Editing a helical minibinder against TTC28

Our target, from the TTC28 protein of Branchiostoma lanceolatum: MHRKQLHSPRTAIQYYEQHLALARQLMDRHEEGLAYNNLGLAHYEMGEYETALEWHQKHLKMSQESGDKTAQITAHQNIAASYGALGKLDLARSHYQSAMTIAMETGDKQEQEDIARSLGKLQ

Our starting binder, 67 residues long: MSEEIKEVLRELLKVSRKMAKIFEEAAKKEGDSDEEDAEEKLEPLIKEFNELLERYIELKKEEAKKQ

A model of the two together, with the target as the first chain:
């Protein structure tokens, strides 16, 4: 019998949840946001798109409260990707457009190009 | 919360972040060269994490005695 793989997505989720608990105890909002993002990505990778949305929405809310524009762009893109995977294309487009608006405000042309590419693929 | 407890929690978070990076890299790997197994990298970090957890528990017990 093979041992449980330590690097599996399910194992990673367990450790990301531990990371979240530690960040909350320290009131470290940056590390808390990292945990939300990683949990969302791990669930997305497992095809658990509704669960991924829940985590990415927490990431968005936290990044909005902190004024972290880069994190807001990332959260919107991941929410959009999750909606896209669920076949909810209008919602996906709306979130990519929100990410684009913020990217234009920050002047980050690479992010603008990445977002435009994602929007094009939805059609 | 005491400074000693905060220090151990910071060390726990630091080790946890190293593990998170390894998980992230493992999720991206498809056909690799001579890179090490993610499990070989994770095992010593998990051991360090568990040792720090034991220290944290001891500090919490000491804190409870002071109340």
């Amino acid at each position: 019998m093979h041992r449980k793989q330590l690097h599996s997505p399910r194992t990673a989720i367990q450790y990301y949840e531990q990371h979240l608990a530690l960040a909350r105890q320290l009131m470290d909002r940056h590390e808390e946001g990292l945990a939300y993002n990683n949990l969302g990505l791990a669930h997305y990778e497992m095809g658990e798109y509704e669960t991924a949305l829940e985590w990415h929405q927490k990431h968005l809310k936290m990044s909005q409260e902190s004024g972290d524009k880069t994190a807001q762009i990332t959260a919107h893109q991941n929410i959009a990707a999750s909606y896209g995977a669920l076949g909810k294309l209008d919602l996906a487009r709306s979130h990519y457009q929100s990410a684009m608006t913020i990217a234009m405000e920050t002047g980050d042309k690479q992010e603008q190009e990445d977002i435009a590419r994602s929007l094009g693929k939805l059609q | 919360m005491s400074e000693e407890i905060k220090e151990v929690l910071r060390e726990l978070l630091k080790v946890s972040r190293k593990m998170a990076k390894i998980f992230e890299e493992a999720a991206k790997k498809e056909g690799d060269s001579d890179e090490e197994d993610a499990e070989e990298k994770l095992e010593p970090l998990i051991k360090e994490f568990n040792e720090l957890l034991e220290r944290y528990i001891e500090l919490k017990k000491e804190e409870a005695k002071k109340q």

The site is a mostly helical surface near the target's N-terminus. The binder's first helix runs across target residues Tyr15, Tyr16, His19, Leu22, Leu26 and Glu31, while its second helix reaches the target's Arg3, Leu6, His7, Gln18 and Gln25. Every structure here is computed, and every statement about binding is a prediction from a modeled interface, not a measurement. Each mutant is made from, and compared with, the best design so far, which we call the current lead. All edits are to the binder.

Mutant 1. We begin with R10M, L12Y and L13A, and predicted affinity falls sharply. In the starting design, these first-helix positions cover a greasy patch: Arg10 rests on the target's Leu26, Leu12 on its Leu22, and Leu13 on both, plus its His19 and Glu31. Alanine would leave much of that surface uncovered, but the mutant has no reliable placement, so we cannot confirm this.

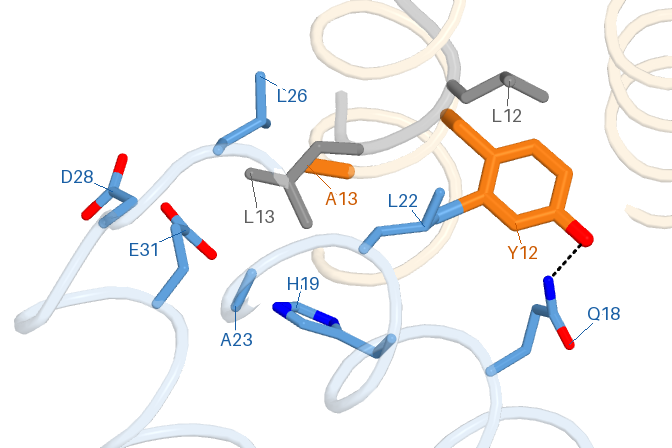
L13A and L12Y near target His19, Leu22, Leu26 and Glu31, with old side chains in gray, new ones in orange and target residues in blue. The close-ups each come from a single predicted structure, whose polar contacts are dashed; the discussion ignores those that don't recur across predictions.

Mutant 2. With F23M, F49W and Y56M, we get a much poorer predicted binder. Met23 keeps the target's His7, Ala12 and Tyr15 but misses Thr11 and Tyr16, which phenylalanine reaches. On the second helix, Trp49 still lies against target Gln18 and Leu22, while Met56, lacking tyrosine's hydroxyl, loses the hydrogen bond to target Gln25. Binder Glu39 also drops its hydrogen bond to target His7. Any of these changes could contribute.

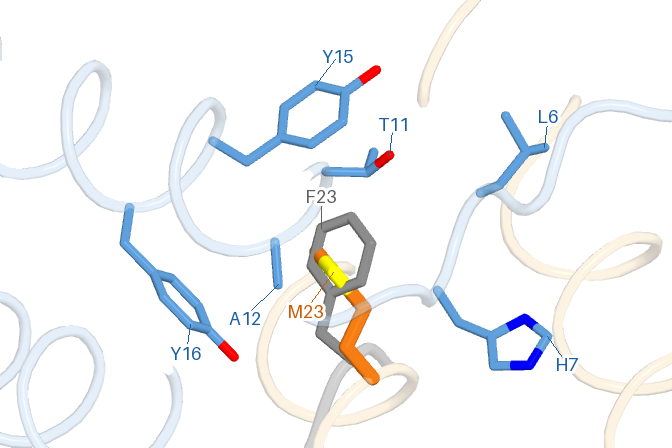
F23M beside target His7, Thr11, Ala12, Tyr15 and Tyr16.

Mutant 3. The combination of L9P, F23V and E43N is predicted to bind far more weakly. No dependable complex emerges, so we reason from the current lead. Leu9 sits mid-helix against the target's Gln25 and Leu26, where proline would interrupt the backbone's hydrogen bonding. Valine has less reach than Phe23, and neutral asparagine cannot reproduce Glu43's salt bridge to target Arg3.

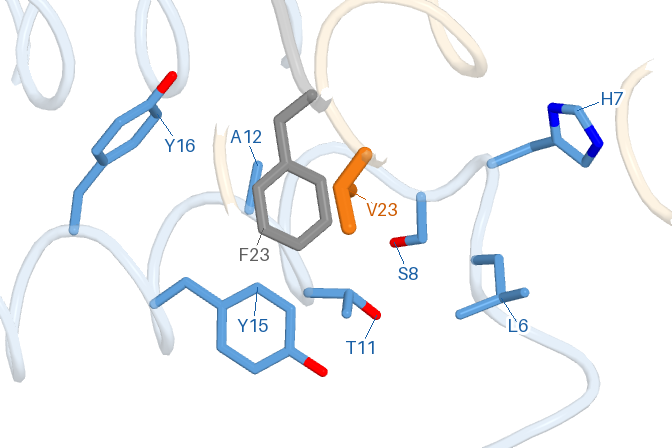
F23V with target His7, Ala12, Tyr15 and Tyr16.

Mutant 4. Next is F23L alone, and predicted affinity is essentially unchanged. Leucine gives up the target's Thr11 but keeps its His7, Ala12, Tyr15 and Tyr16, and next door, binder Glu24 gains a hydrogen bond to target Asn38. Apparently a sizable hydrophobic side chain can serve here without being aromatic. We keep the starting design.

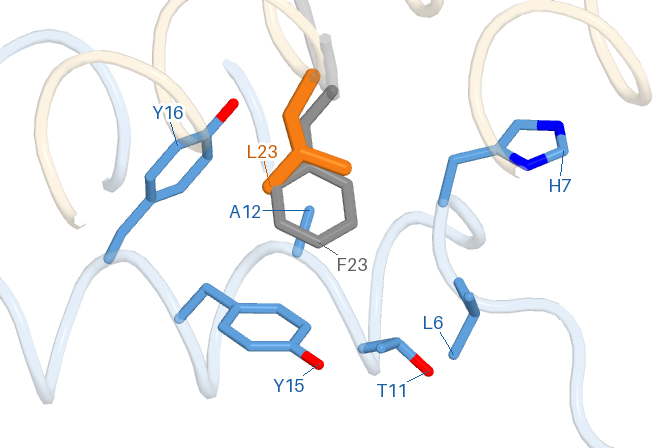
F23L among target His7, Thr11, Ala12, Tyr15 and Tyr16.

Mutant 5. K6Y, L13N and F49I together make a far poorer predicted binder, with no settled position on the target. Binder Lys6 only grazes target Leu26 to begin with. The other edits plausibly cost more: asparagine brings a polar amide to the hydrophobic patch under Leu13, and isoleucine removes the broad ring that Phe49 lays against target Gln18 and Leu22.

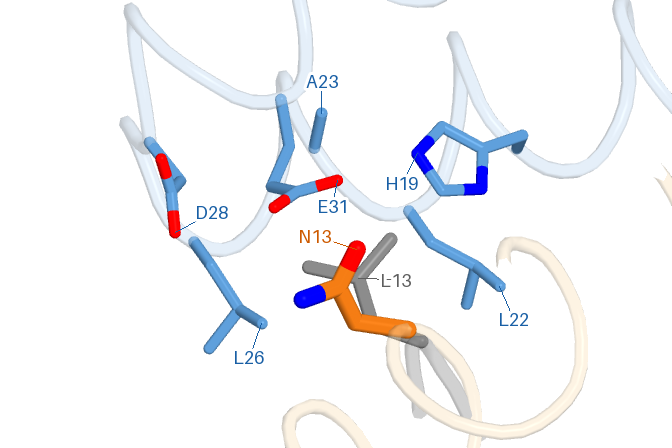
L13N overlaid on the current lead's pose, near target His19, Leu22, Leu26 and Glu31.

Mutant 6. Now we try L13V by itself, and predicted affinity falls. Valine still touches the target's Leu22 and Glu31 but no longer its His19 or Leu26. Binder Leu9 also loses target Gln25, although binder Glu39 adds a hydrogen bond to the backbone of target His7. Since valine is hydrophobic too, this single edit suggests that reach and shape matter at position 13.

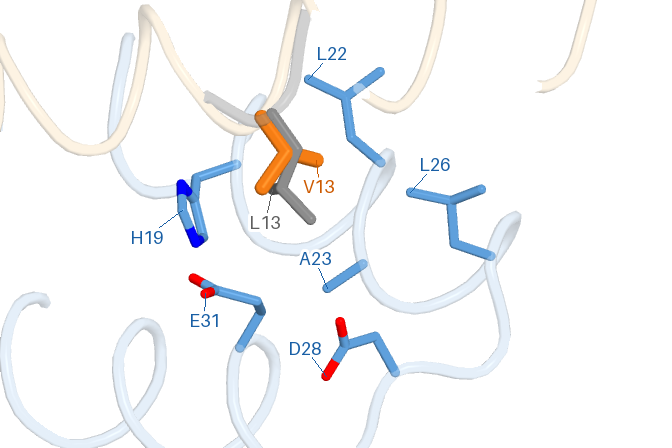
L13V facing target His19, Leu22, Leu26 and Glu31.

Mutant 7. For L13M, A27G and I46A, the drop in predicted affinity is large. Met13 reaches the target's His19, Leu22, Ala23 and Glu31 but misses Leu26, which binder Arg10 also loses. On the second helix, Ala46 keeps target Leu6 but falls short of Tyr15. Position 27 hardly meets the target either way, though glycine may loosen the first helix. We cannot separate these effects.

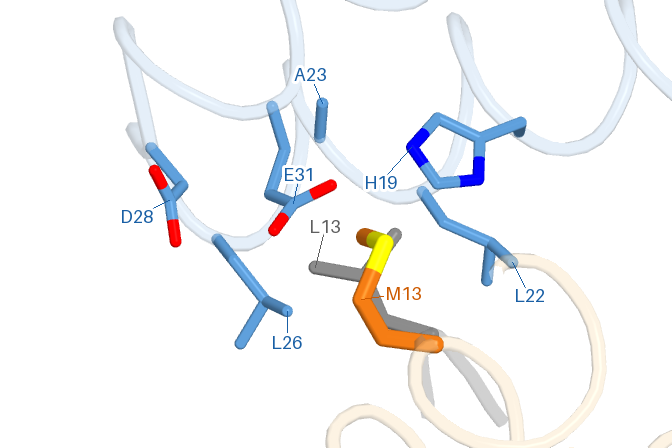
L13M with target His19, Leu22, Ala23, Leu26 and Glu31.

Mutant 8. E3P, F23L and E39Q give a better predicted binder, and all three edits pass into the current lead. Position 3 makes no lasting target contact before or after, and lies at the start of the helix, where proline is usually tolerated. Leu23 sits as it does in mutant 4, again with binder Glu24 bonding to target Asn38. Gln39 still touches target Leu6 but loses glutamate's hydrogen bonds to that residue's backbone and to target His7. These contacts do not explain the gain, and F23L alone is neutral, so the other edits or the combination presumably matter.

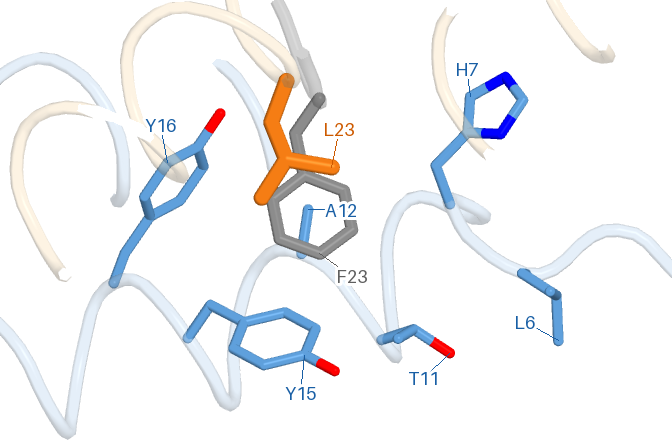
F23L next to target His7, Ala12, Tyr15 and Tyr16.

Mutant 9. When we introduce M1G, L13W and I46V, predicted affinity falls steeply. In the current lead, Leu13 nestles among the target's His19, Leu22, Ala23, Leu26, Asp28 and Glu31, and tryptophan may be too bulky for that space. Binder Met1 merely brushes target Gln25, and Ile46 rests on target Tyr15. Without a trustworthy model of the new complex, crowding remains a guess.

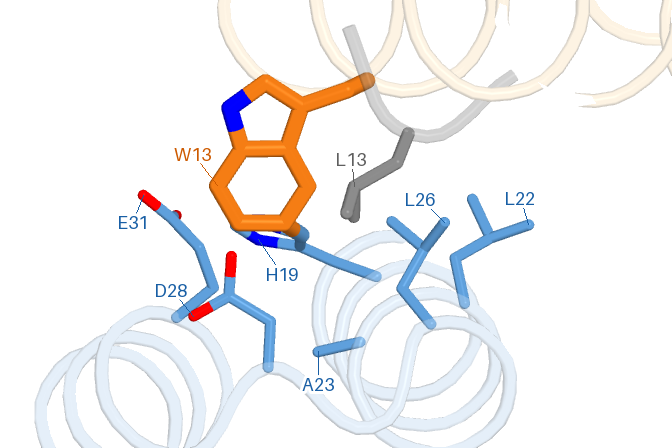
L13W amid target His19, Leu22, Ala23, Leu26, Asp28 and Glu31.

Mutant 10. The single edit Q39K leaves predicted affinity about where it is. Lysine leans on the target's Leu6 just as glutamine does, and binder Ala26 picks up target His7. The contact probably uses the hydrocarbon stem that both side chains share, making the charge at the tip less important. Gln39 stays.

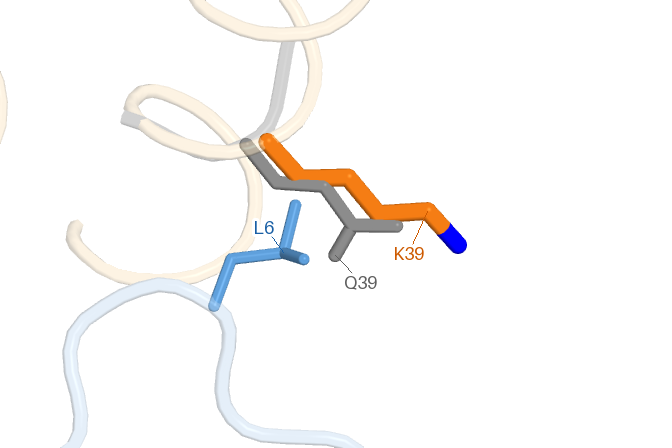
Q39K alongside target Leu6.

Mutant 11. A mutant carrying L12M, L13T and E43M is predicted to bind much more weakly, and its placement is uncertain. Binder Glu43 by now only skims target Leu6, so it has little contact to lose. Leu12 and Leu13, however, both press on target Leu22. Threonine is a reasonable suspect, being short and branched like the valine of mutant 6, and polar besides.

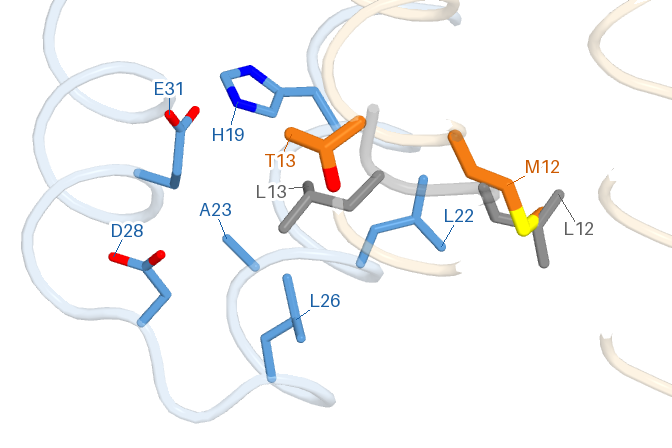
L13T and L12M near target His19, Leu22, Leu26 and Glu31.

Mutant 12. With A20T alone, predicted affinity rises, and this mutant becomes the current lead. In the first helix, Ala20 touches only the target's Tyr16, whereas threonine reaches both Tyr16 and His19. The somewhat larger side chain seems to fill spare room beside those two rings. The gain comes even though binder Ile46 loses touch with target Tyr15.

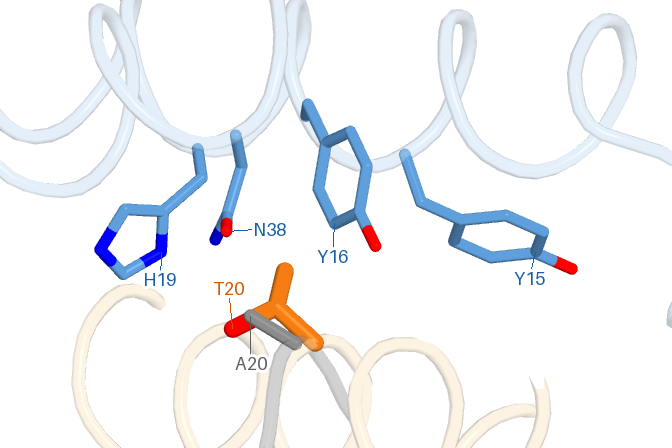
A20T by target Tyr15, Tyr16, His19 and Asn38.

Mutant 13. Combining L13V, M19Y and E24Q yields a much poorer predicted binder. Val13 again holds only the target's Leu22 and Glu31. Tyr19 keeps methionine's contact with target Tyr15 and adds a hydrogen bond to target Gln18, but Gln24 loses glutamate's bond to target Asn38, and binder Thr20 slips off target His19. Valine is unfavorable on its own in mutant 6, so it likely explains part of the loss.

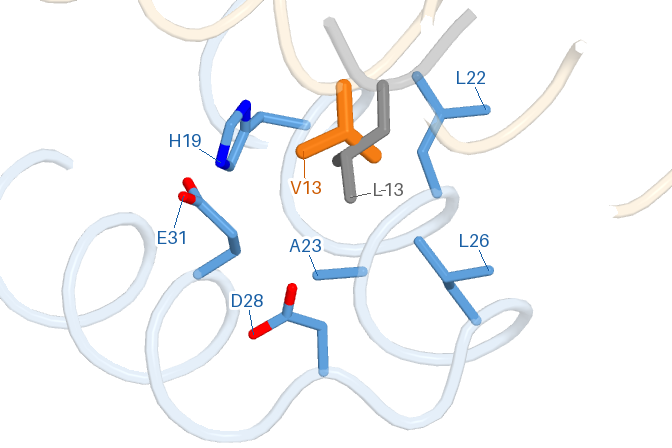
L13V opposite target His19, Leu22, Ala23, Leu26, Asp28 and Glu31.

Mutant 14. L12Y, L13F and E35K send predicted affinity far down. Tyr12 adds the target's Gln18 and His19 to its Leu22 contact, and Phe13 keeps most of leucine's neighbors, while Lys35 loses glutamate's contact with target His7. The binder shifts, and its Leu9, Arg10 and Thr20 part from target Gln25, Leu26 and His19, respectively. Perhaps the two rings fit only by displacing the helix; extra contacts need not mean a better fit.

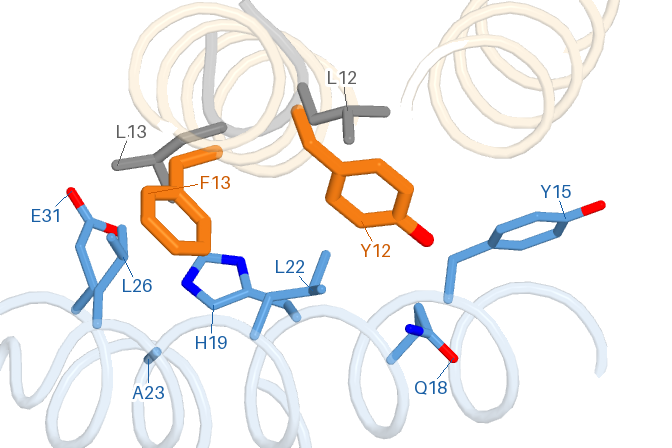
L13F and L12Y in superimposed models, with target Gln18, His19, Leu22 and Leu26.

Mutant 15. After L9K, S16V and Q39E, the design is predicted to bind far more weakly and cannot be placed with confidence. Lysine puts a charge where Leu9 covers the target's Leu26, and valine removes the hydroxyl with which Ser16 can hydrogen-bond to target His19. Those seem likelier causes than Glu39, which simply restores the starting residue beside target Leu6.

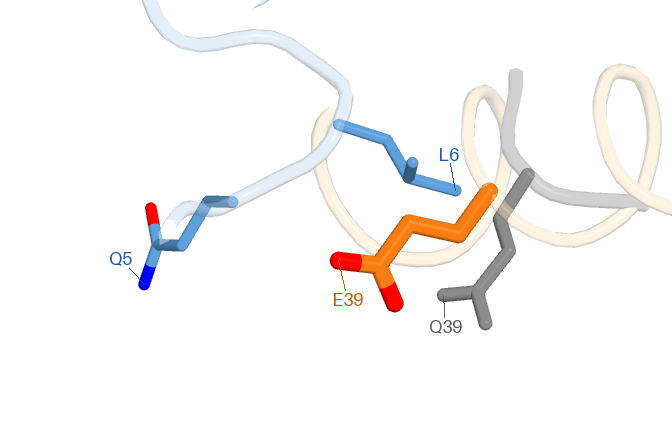
Q39E near target Gln5 and Leu6.

Mutant 16. R10K makes no appreciable difference to predicted affinity. Both side chains lie against the target's Leu26, and binder Ile46 regains target Tyr15. Arginine and lysine each offer a long hydrocarbon stem and a positive tip, so the guanidinium group itself appears dispensable. The current lead keeps Arg10.

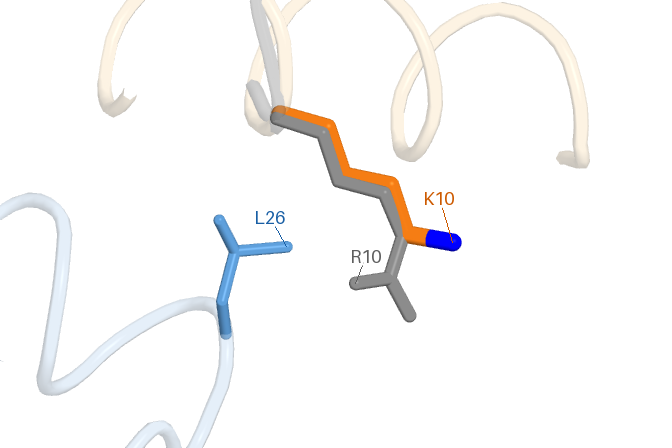
R10K against target Leu26.

Mutant 17. R17H is predicted to bind about as tightly as the current lead. Arg17 forms a salt bridge with the target's Glu31 and touches its His19 and Leu34. Histidine gives those up, but hydrogen-bonds to Glu31 and rests against it. A polar partner for that carboxylate may be enough, without a full positive charge. We retain Arg17.

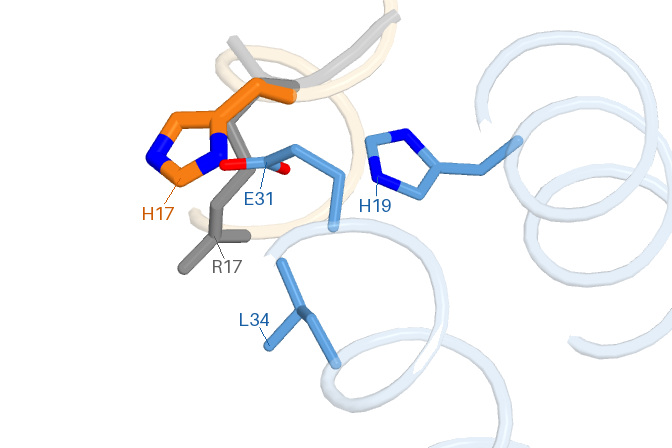
R17H with target His19, Glu31 and Leu34.

Mutant 18. Applying L9K, L13H and L23E produces a far poorer predicted binder. All three leucines belong to the first helix's binding face, and with polar replacements the binder moves to another part of the target. There, Lys9 bonds to the backbone of target Met104, His13 touches target Thr101, and Glu23 bonds to target Ser94 and Ser98. The original site apparently needs that hydrophobic face, and the new contacts do not compensate.

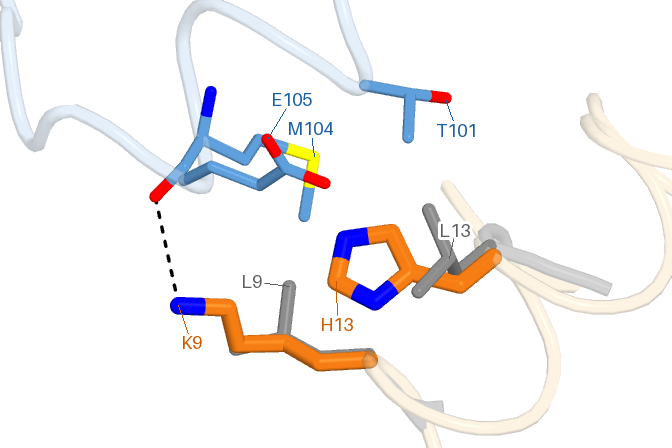
L13H and L9K in superimposed models, with target Thr101, Met104 and Glu105.

Mutant 19. With T20V, Q39E and E54K, predicted affinity holds roughly level, and none is carried forward. Valine, shaped much like threonine, keeps the target's Tyr16 and His19, hinting that shape matters more than the hydroxyl at position 20. Glu39 stays on target Leu6 and adds a salt bridge to target Arg3, with no net benefit in this combination. Position 54 remains clear of the target.

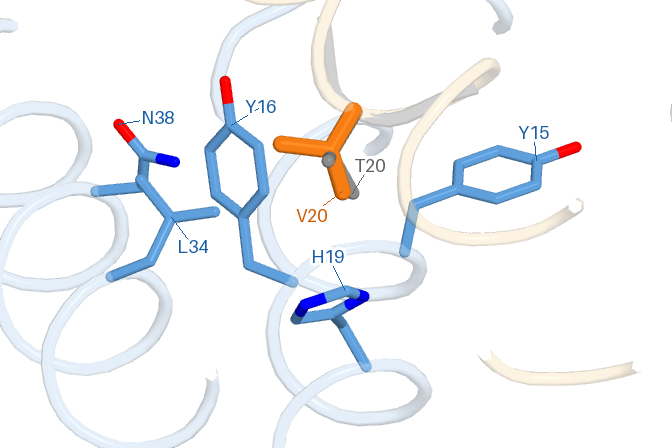
T20V beside target Tyr15, Tyr16, His19 and Leu34.

The best design overall is therefore mutant 12, which carries E3P, A20T, F23L and E39Q. It has a confidently modeled interface and is predicted to bind far more tightly than the starting design.

Its sequence: MSPEIKEVLRELLKVSRKMTKILEEAAKKEGDSDEEDAQEKLEPLIKEFNELLERYIELKKEEAKKQ

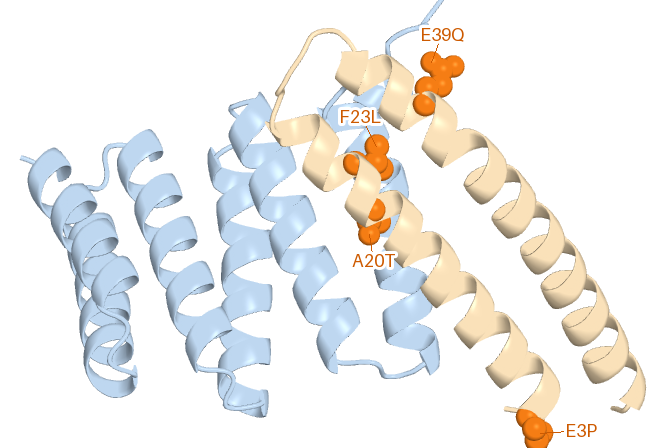
The final complex, with the target in pale blue, the binder in pale orange and side chains that differ from the start as orange spheres.

So what does this target want? The predictions favor a first helix with a closely fitted hydrophobic face. At its center is Leu13, among the target's His19, Leu22, Leu26 and Glu31, flanked by binder Leu9 and Leu12. Every mutant replacing Leu13 fares worse, although only valine is tested alone. Farther along, they favor a small branched residue, threonine or probably valine, at position 20 against target Tyr16 and His19, and leucine or phenylalanine at 23 against target Ala12, Tyr15 and Tyr16.

Around this core, the best model has binder Ser16, Glu24 and Tyr56 hydrogen-bonding to target His19, Asn38 and Gln25, respectively, and binder Phe49 covering target Gln18 and Leu22. These look worth keeping, though none is edited in isolation. There is more freedom at the edges: arginine or lysine at 10, arginine or histidine at 17 facing target Glu31, and glutamine, lysine or probably glutamate at 39. The predictions argue against shortening Leu13 and, less directly, against bulky rings at 12 and 13, polar or charged residues in place of the interface leucines, and proline in the middle of the binding helix.